# A nanobody against a DUF1652 domain-containing protein

The starting design was a nanobody (VHH) modelled against a DUF1652 domain-containing protein, lying across the target's strands and reaching a neighbouring helix and loops. All structures and binding changes described here came from computation, not experiment.

Target sequence: MNAPLRVNEALLIADHAFEPFQCVAWDAPNGTGELSLAVIDRTSTRIGAKQVSSRIYSDPAQWASLIEEVRAELCEKGYDLQPWSMPK

Starting nanobody: QVQLVESGGALVQPGGSLRLSCAASGRTSSIFAVRWYRQAPGKEREWVAYIYLQTGHTLYEDSVKGRFTISRDDARNTVYLQMNSLKPEDTAVYYCAAFVPEDNDLYDYWGQGTQVTVSS

Folding the sequences together gives this model.
Amino acid sequence: MNAPLRVNEALLIADHAFEPFQCVAWDAPNGTGELSLAVIDRTSTRIGAKQVSSRIYSDPAQWASLIEEVRAELCEKGYDLQPWSMPK
Amino acid sequence: QVQLVESGGALVQPGGSLRLSCAASGRTSSIFAVRWYRQAPGKEREWVAYIYLQTGHTLYEDSVKGRFTISRDDARNTVYLQMNSLKPEDTAVYYCAAFVPEDNDLYDYWGQGTQVTVSS
Repeated sequence: MNAPLRVNEALLIADHAFEPFQCVAWDAPNGTGELSLAVIDRTSTRIGAKQVSSRIYSDPAQWASLIEEVRAELCEKGYDLQPWSMPK
Repeated sequence: QVQLVESGGALVQPGGSLRLSCAASGRTSSIFAVRWYRQAPGKEREWVAYIYLQTGHTLYEDSVKGRFTISRDDARNTVYLQMNSLKPEDTAVYYCAAFVPEDNDLYDYWGQGTQVTVSS
């Protein structure tokens, strides 16, 4: 049984999901509840970006699936990520 | 607009310590993350440490883990890099950088850098 994620919980999950690369995620300023996500490599280059609705990031299963999709895209580009799995 | 000014760089002996400061001014409430980078002569700029201000989460490049600590003082709009057990390979110009989101874009603001030299 999975309770919906609060936005701070979703941010913390994404924060850890792309190591060794930096991840920045923030609330979109337009008040829609969307979450913006960017993954940054060691040279400060944005290597991934995603815009996510609250329906997705508030659902642990859908959030995990989207994060894995972004991870797969980065791996296809040749980036090596540390193993990760959705908490709990 | 955000302006960043680094300070605290100096010449130190191996094993020494320094604390760098990254003072922010302007639209500082818009800063979501602060990073430290360094650039040694003839090398590419490389990431050192990161703090995500919304959560307090910190990350470190492997070669500095356990030696460097990033922290913040929100009242002074300043982020610090405490550097302990300094080695000659830490010699570089150190830059702080801030991510500022605006709409769906992420803007990157950089300071001018502060020189750290570790030499006997």

Numbering runs sequentially along each chain, without an antibody scheme. In the binder's CDR2, Y50 and Y52 hydrogen-bonded to the target's strand backbone, while T55 and H57 met its helix around D15. Binder F32, P101 and L106 gathered around target W26, and binder F99 lay against target V24 and I40. Binder R35, D108 and W110 contacted S44 in a target loop.

Each mutant was made by changing the nanobody of the best design so far.

## 1. Y50M/H57Y/F99P

Y50M/H57Y/F99P is expected to reduce affinity. In CDR2, Y50 had hydrogen-bonded to the backbone of target C23, and H57 to target D15 and H16. In CDR3, F99 had covered target V24 and I40. The mutant could not be placed reliably, and no single mutation could be blamed.

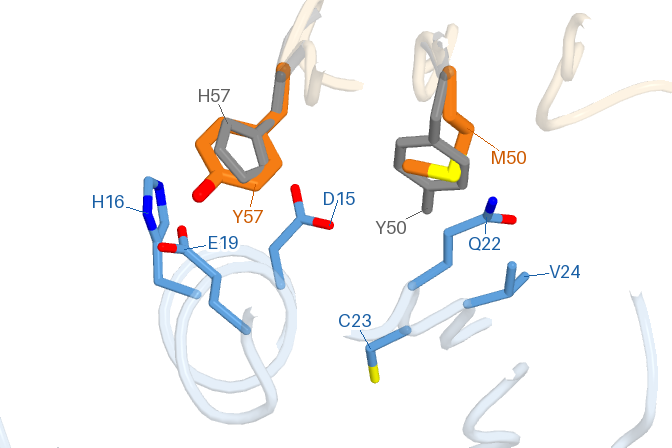
H57Y and Y50M overlaid on the earlier pose, with old side chains gray, new ones orange, and target residues including D15, H16 and Q22 blue. Throughout, dashed lines are the polar contacts of just the one model drawn; the text goes by what most predictions agree on, which may be fewer bonds.

## 2. Y50L/Q54H/D103R

Together, Y50L/Q54H/D103R are expected to hurt binding. Binder Q54 and D103 had only grazed the target, whereas Y50 had rested on target Q22 and bonded to the C23 backbone. Leucine lacks tyrosine's ring and hydroxyl, a possible cause, but the mutations came together and the resulting pose was uncertain.

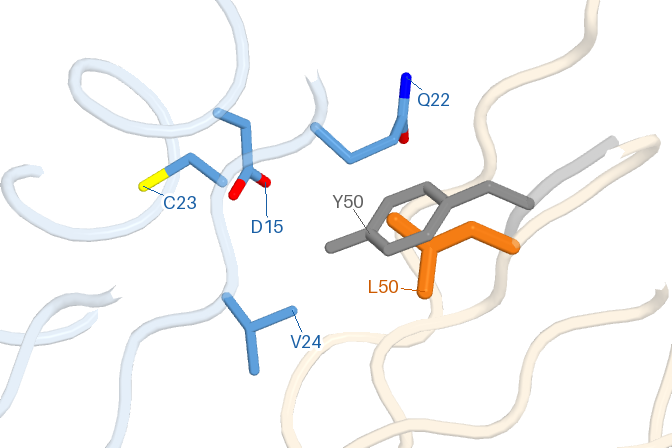
Y50L beside target D15, Q22, C23 and V24.

## 3. D105G

D105G, in CDR3, is expected to reduce affinity. The aspartate had made only light contact with target W26 and R46, and the mutant had no dependable pose. Glycine may have loosened the loop or removed a favorable charge near the arginine.

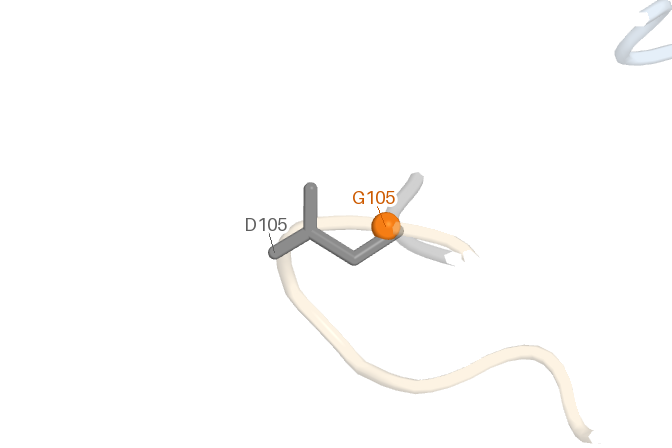
D105G, with no target residue near enough to be drawn.

## 4. F32H/Y50R/H57Q

The mutant F32H/Y50R/H57Q is expected to hurt binding, so the start remained the best design so far. The three original rings had lain against target W26, Q22 and the D15/H16 pair, respectively. Without a trustworthy new pose, the contacts could not explain which change mattered.

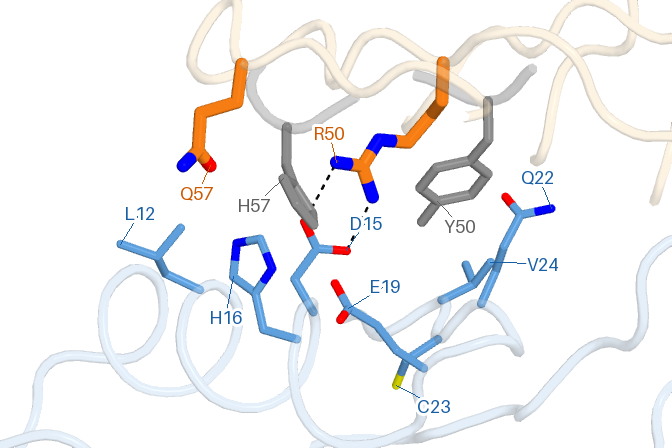
Y50R and H57Q near target D15, H16, E19 and Q22.

## 5. F99L

F99L is expected to enhance affinity, and it was carried forward. In CDR3, phenylalanine had contacted target V24 and I40, while leucine kept only I40. Binder Y37 and N104 gained hydrogen bonds to target R42 and R46, and binder R35 settled against target S44, although binder Y50 lost its bond to target C23. The smaller hydrophobic side chain may have let its neighbours sit better.

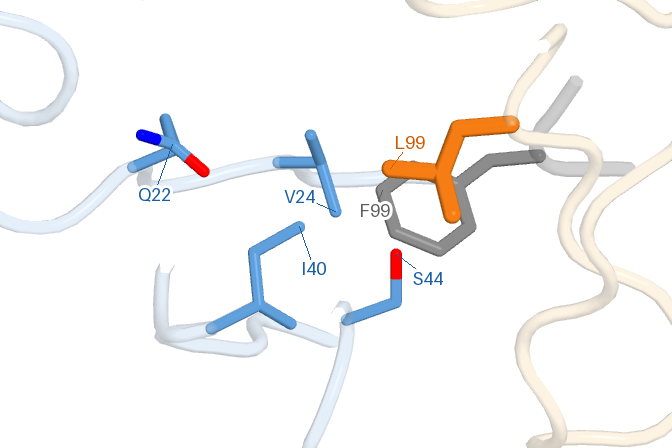
F99L among target Q22, V24, I40 and S44.

## 6. Y52F/D105Y/L106N

Y52F/D105Y/L106N is expected to hurt binding severely. In the best design so far, Y52 bonded to the backbone of target A25, D105 formed a salt bridge with target R46, and L106 covered target V24 and W26. A hydroxyl, a charge and a hydrophobic side chain disappeared at once, and no reliable pose emerged.

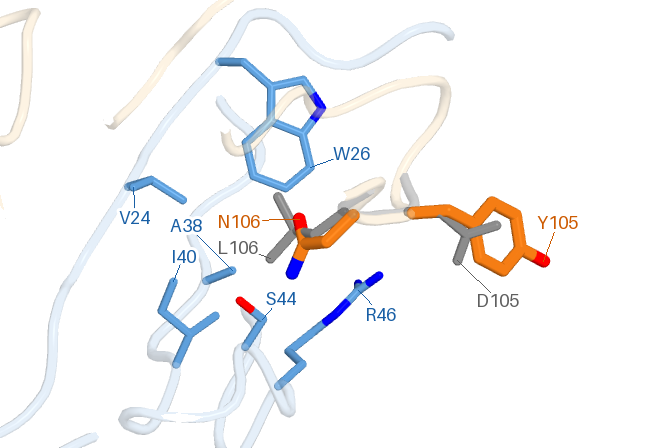
L106N and D105Y overlaid on the earlier pose, near target V24, W26, I40 and R46.

## 7. T55S

T55S, in CDR2, is expected to reduce affinity. Serine kept the hydrogen bond to target D15 but lost threonine's packing against L11, L12 and D15. Binder N104 also lost its bond to target R46. Threonine's extra methyl group probably provided a useful fit against the helix.

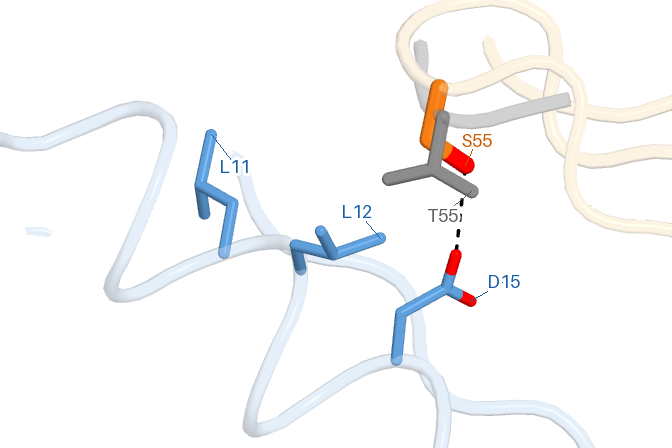
T55S beside target L11, L12 and D15.

## 8. Y52R

The CDR2 mutation Y52R is expected to hurt binding. Tyrosine had lain against target D15 and V24 and bonded to the A25 backbone. Arginine could in principle pair with that aspartate, but the mutant's placement was uncertain. Its long, charged side chain may have suited this space poorly.

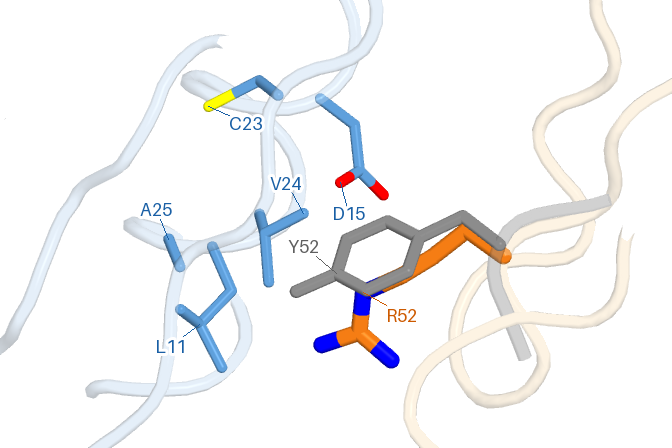
Y52R with target L11, D15, C23, V24 and A25.

## 9. T55K

T55K is expected to reduce affinity sharply. Threonine had combined a hydrogen bond to target D15 with packing against L11 and L12. Lysine gave no convincing pose, perhaps because it was too long for the site and brought a charge close to the leucines.

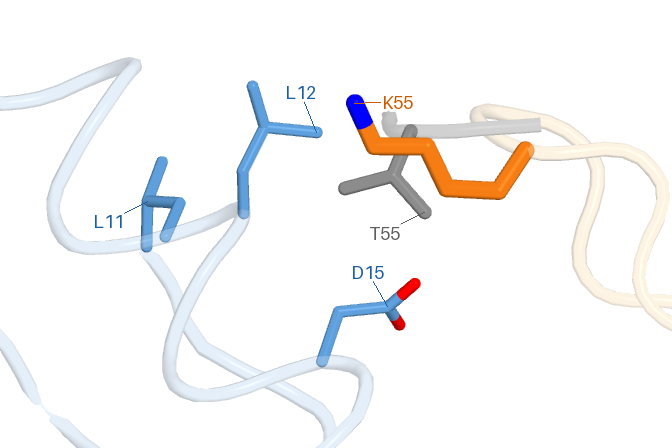
T55K beside target L11, L12 and D15.

## 10. F32L/H57Q/D108H

F32L/H57Q/D108H is expected to help binding, and it became the best design so far. In CDR1, L32 stayed on target W26 and exchanged A25 for V24. Binder Q57 retained the bond to the target's D15 backbone but gave up H16 and E19. In CDR3, H108 kept the hydrogen bond to target S44 and added packing there.

The gain came despite losses elsewhere, including the salt bridge from binder D105 to target R46, and could not be assigned to any one mutation.

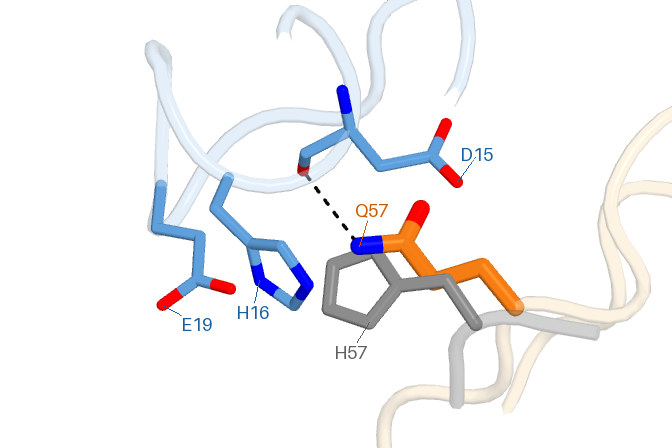
H57Q near target D15, H16 and E19.

## 11. Y52N

Y52N is expected to enhance affinity and was kept. Asparagine merely brushed target D15 and C23, giving up tyrosine's contacts with V24 and A25. However, binder R35 gained packing against target I40 and hydrogen bonds to the I40 and T43 backbone. A small, neutral, polar residue may have allowed a better fit elsewhere on the interface.

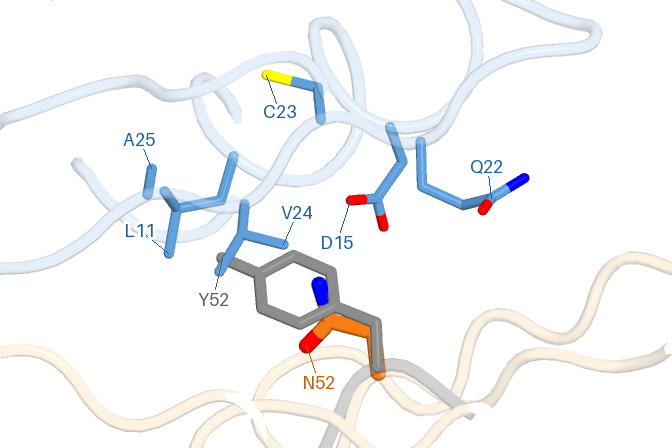
Y52N beside target D15, C23, V24 and A25.

## 12. D103G

D103G, in CDR3, is expected to hurt binding. The hydrogen bond to target W26 survived, since it used the binder's backbone, but binder R35 lost its hold on target I40 and T43. Glycine's flexibility may have changed how the whole nanobody sat.

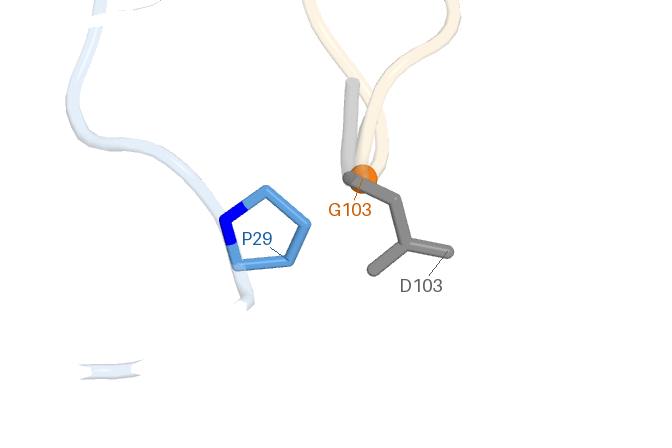
D103G near target P29.

## 13. L99F

The reversion L99F is expected to reduce affinity greatly. Leucine had only skimmed target V24, while phenylalanine pressed against I40. Yet binder R35 and Q54 lost their bonds to the target backbone at T43 and A25. As mutant 5 had suggested, phenylalanine's extra local contact seemed to come at its neighbours' expense.

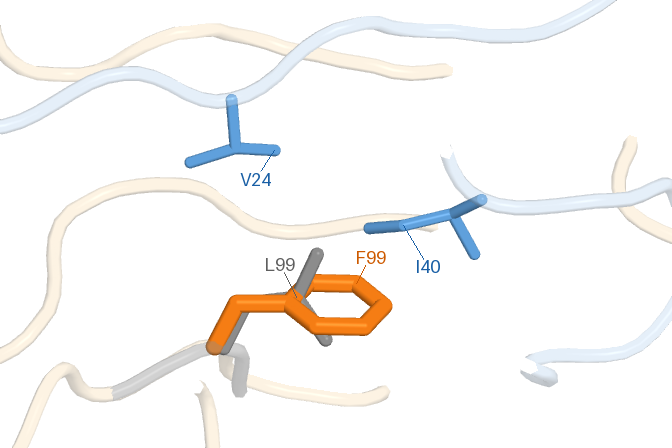
L99F with target V24 and I40.

## 14. H108V

H108V is expected to hurt binding badly. Histidine had rested on target I40 and S44, whereas valine met Q22. Binder R35 and Q54 again lost their bonds to target T43 and A25, and binder L32 left target V24. A short, branched, nonpolar residue apparently could not replace histidine beside the target loop.

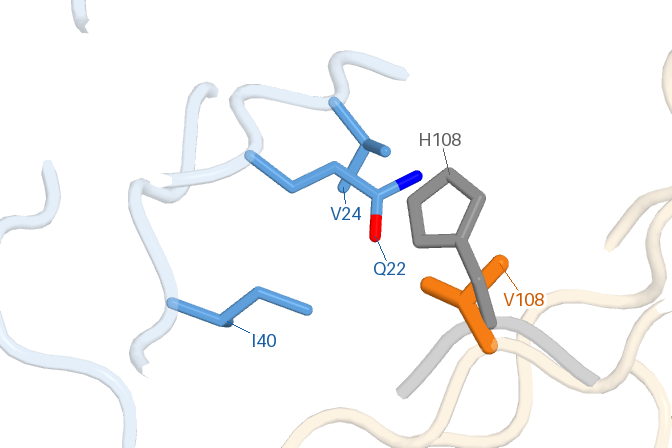
H108V near target Q22, V24 and I40, with the old binder overlaid on the new pose.

## 15. T55S

In this newer background, T55S is again expected to reduce affinity. Threonine had contacted target L12 and hydrogen-bonded to D15, but serine held no consistent contact. The repeat supported the inference that the methyl group helped seat this residue.

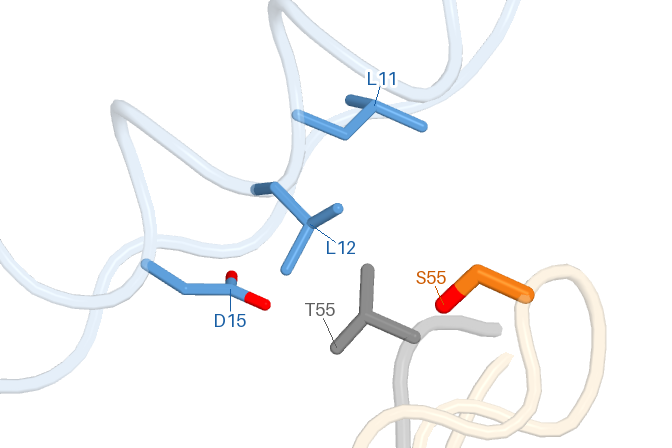
T55S with target L11, L12 and D15.

## 16. L106N

On its own, L106N is expected to reduce affinity steeply. This CDR3 leucine had covered the hydrophobic patch of target V24, W26 and I40, while asparagine only grazed S44 and R46. Binder R35 lost target I40 and T43, and new hydrogen bonds from binder Y37 and N52 did not compensate. A polar amide was probably a poor partner for that patch.

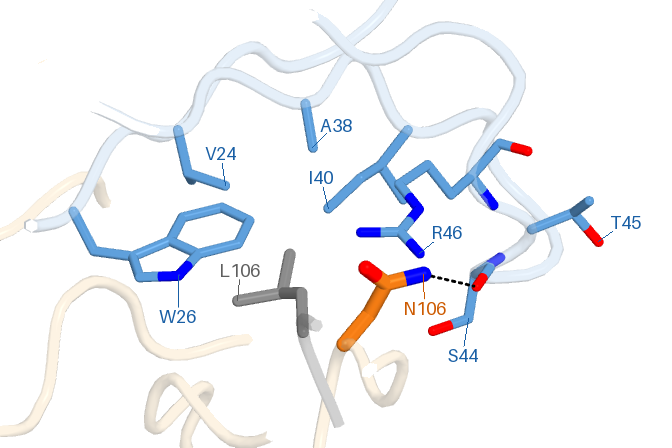
L106N among target V24, W26, I40, S44 and R46.

## 17. L99R

The mutation L99R is expected to hurt binding severely. Leucine had sat in light contact with target V24, and the arginine mutant could not be positioned with confidence. Burying a charge near the target's hydrophobic strand surface was a plausible cause.

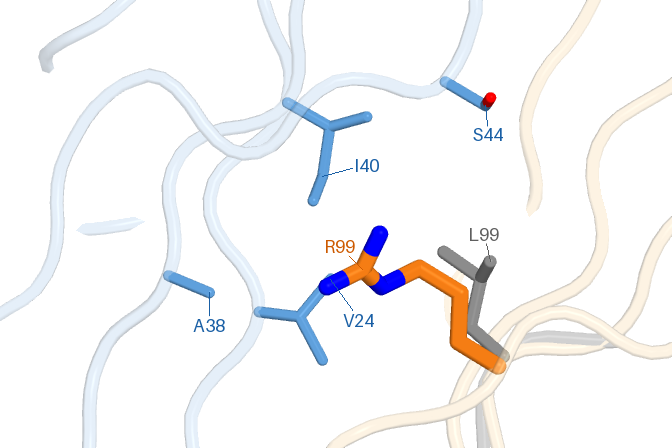
L99R overlaid on the earlier pose, near target V24, A38, I40 and S44.

## 18. Y50Q/L59N/L99Y

Y50Q/L59N/L99Y is expected to leave affinity about unchanged, and it was not kept. In CDR2, Q50 retained target Q22 but lost V24, and N59 gave up leucine's packing on target E19 and Q22. Binder Y99 lay against target I40 and S44 and hydrogen-bonded to the serine. Elsewhere, binder N52 gained target D15, while binder R35 and Y37 lost target T43.

Gains and losses may have cancelled. Tyrosine's hydroxyl might make a ring acceptable at position 99, but that mutation was never tested alone.

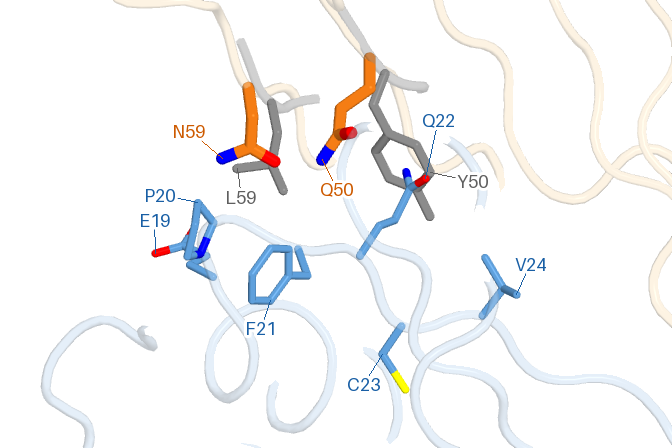
Y50Q and L59N near target E19, Q22 and V24.

## The final design

Mutant 11 was the best overall. It carried F32L/Y52N/H57Q/F99L/D108H, which together are expected to enhance affinity greatly over the start, and its interface was predicted with confidence.

Final nanobody: QVQLVESGGALVQPGGSLRLSCAASGRTSSILAVRWYRQAPGKEREWVAYINLQTGQTLYEDSVKGRFTISRDDARNTVYLQMNSLKPEDTAVYYCAALVPEDNDLYHYWGQGTQVTVSS

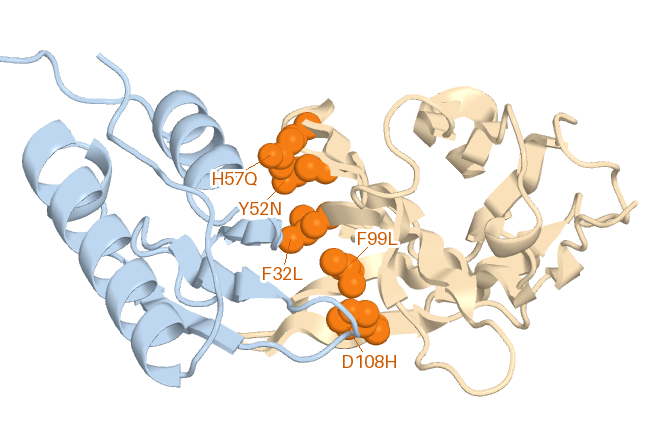
The whole final complex, with the target pale blue, the binder pale orange and side chains that differ from the start as orange spheres.

## What this target wants from a binder

The predictions favored hydrophobic cover for target V24, W26 and I40, supplied by binder L106 with L32 and P101 alongside. At the target helix they favored threonine at binder position 55, which could both pack against target L12 and hydrogen-bond to D15.

Around the target's I40 to S44 stretch, the best model had binder R35 and Y37 bonding to backbone, and histidine was much preferred to valine at binder position 108. Leucine at binder position 99 and asparagine at 52 made little direct contact but appeared to let this network form. Binder D105 supplied a negative charge opposite target R46.

The predictions disfavored long, positive side chains at binder positions 52, 55 and 99, along with serine at 55, phenylalanine at 99, asparagine at 106 and glycine at 103 or 105. Binder positions 32, 50, 57 and 59 changed only in combinations, so their individual preferences remained uncertain.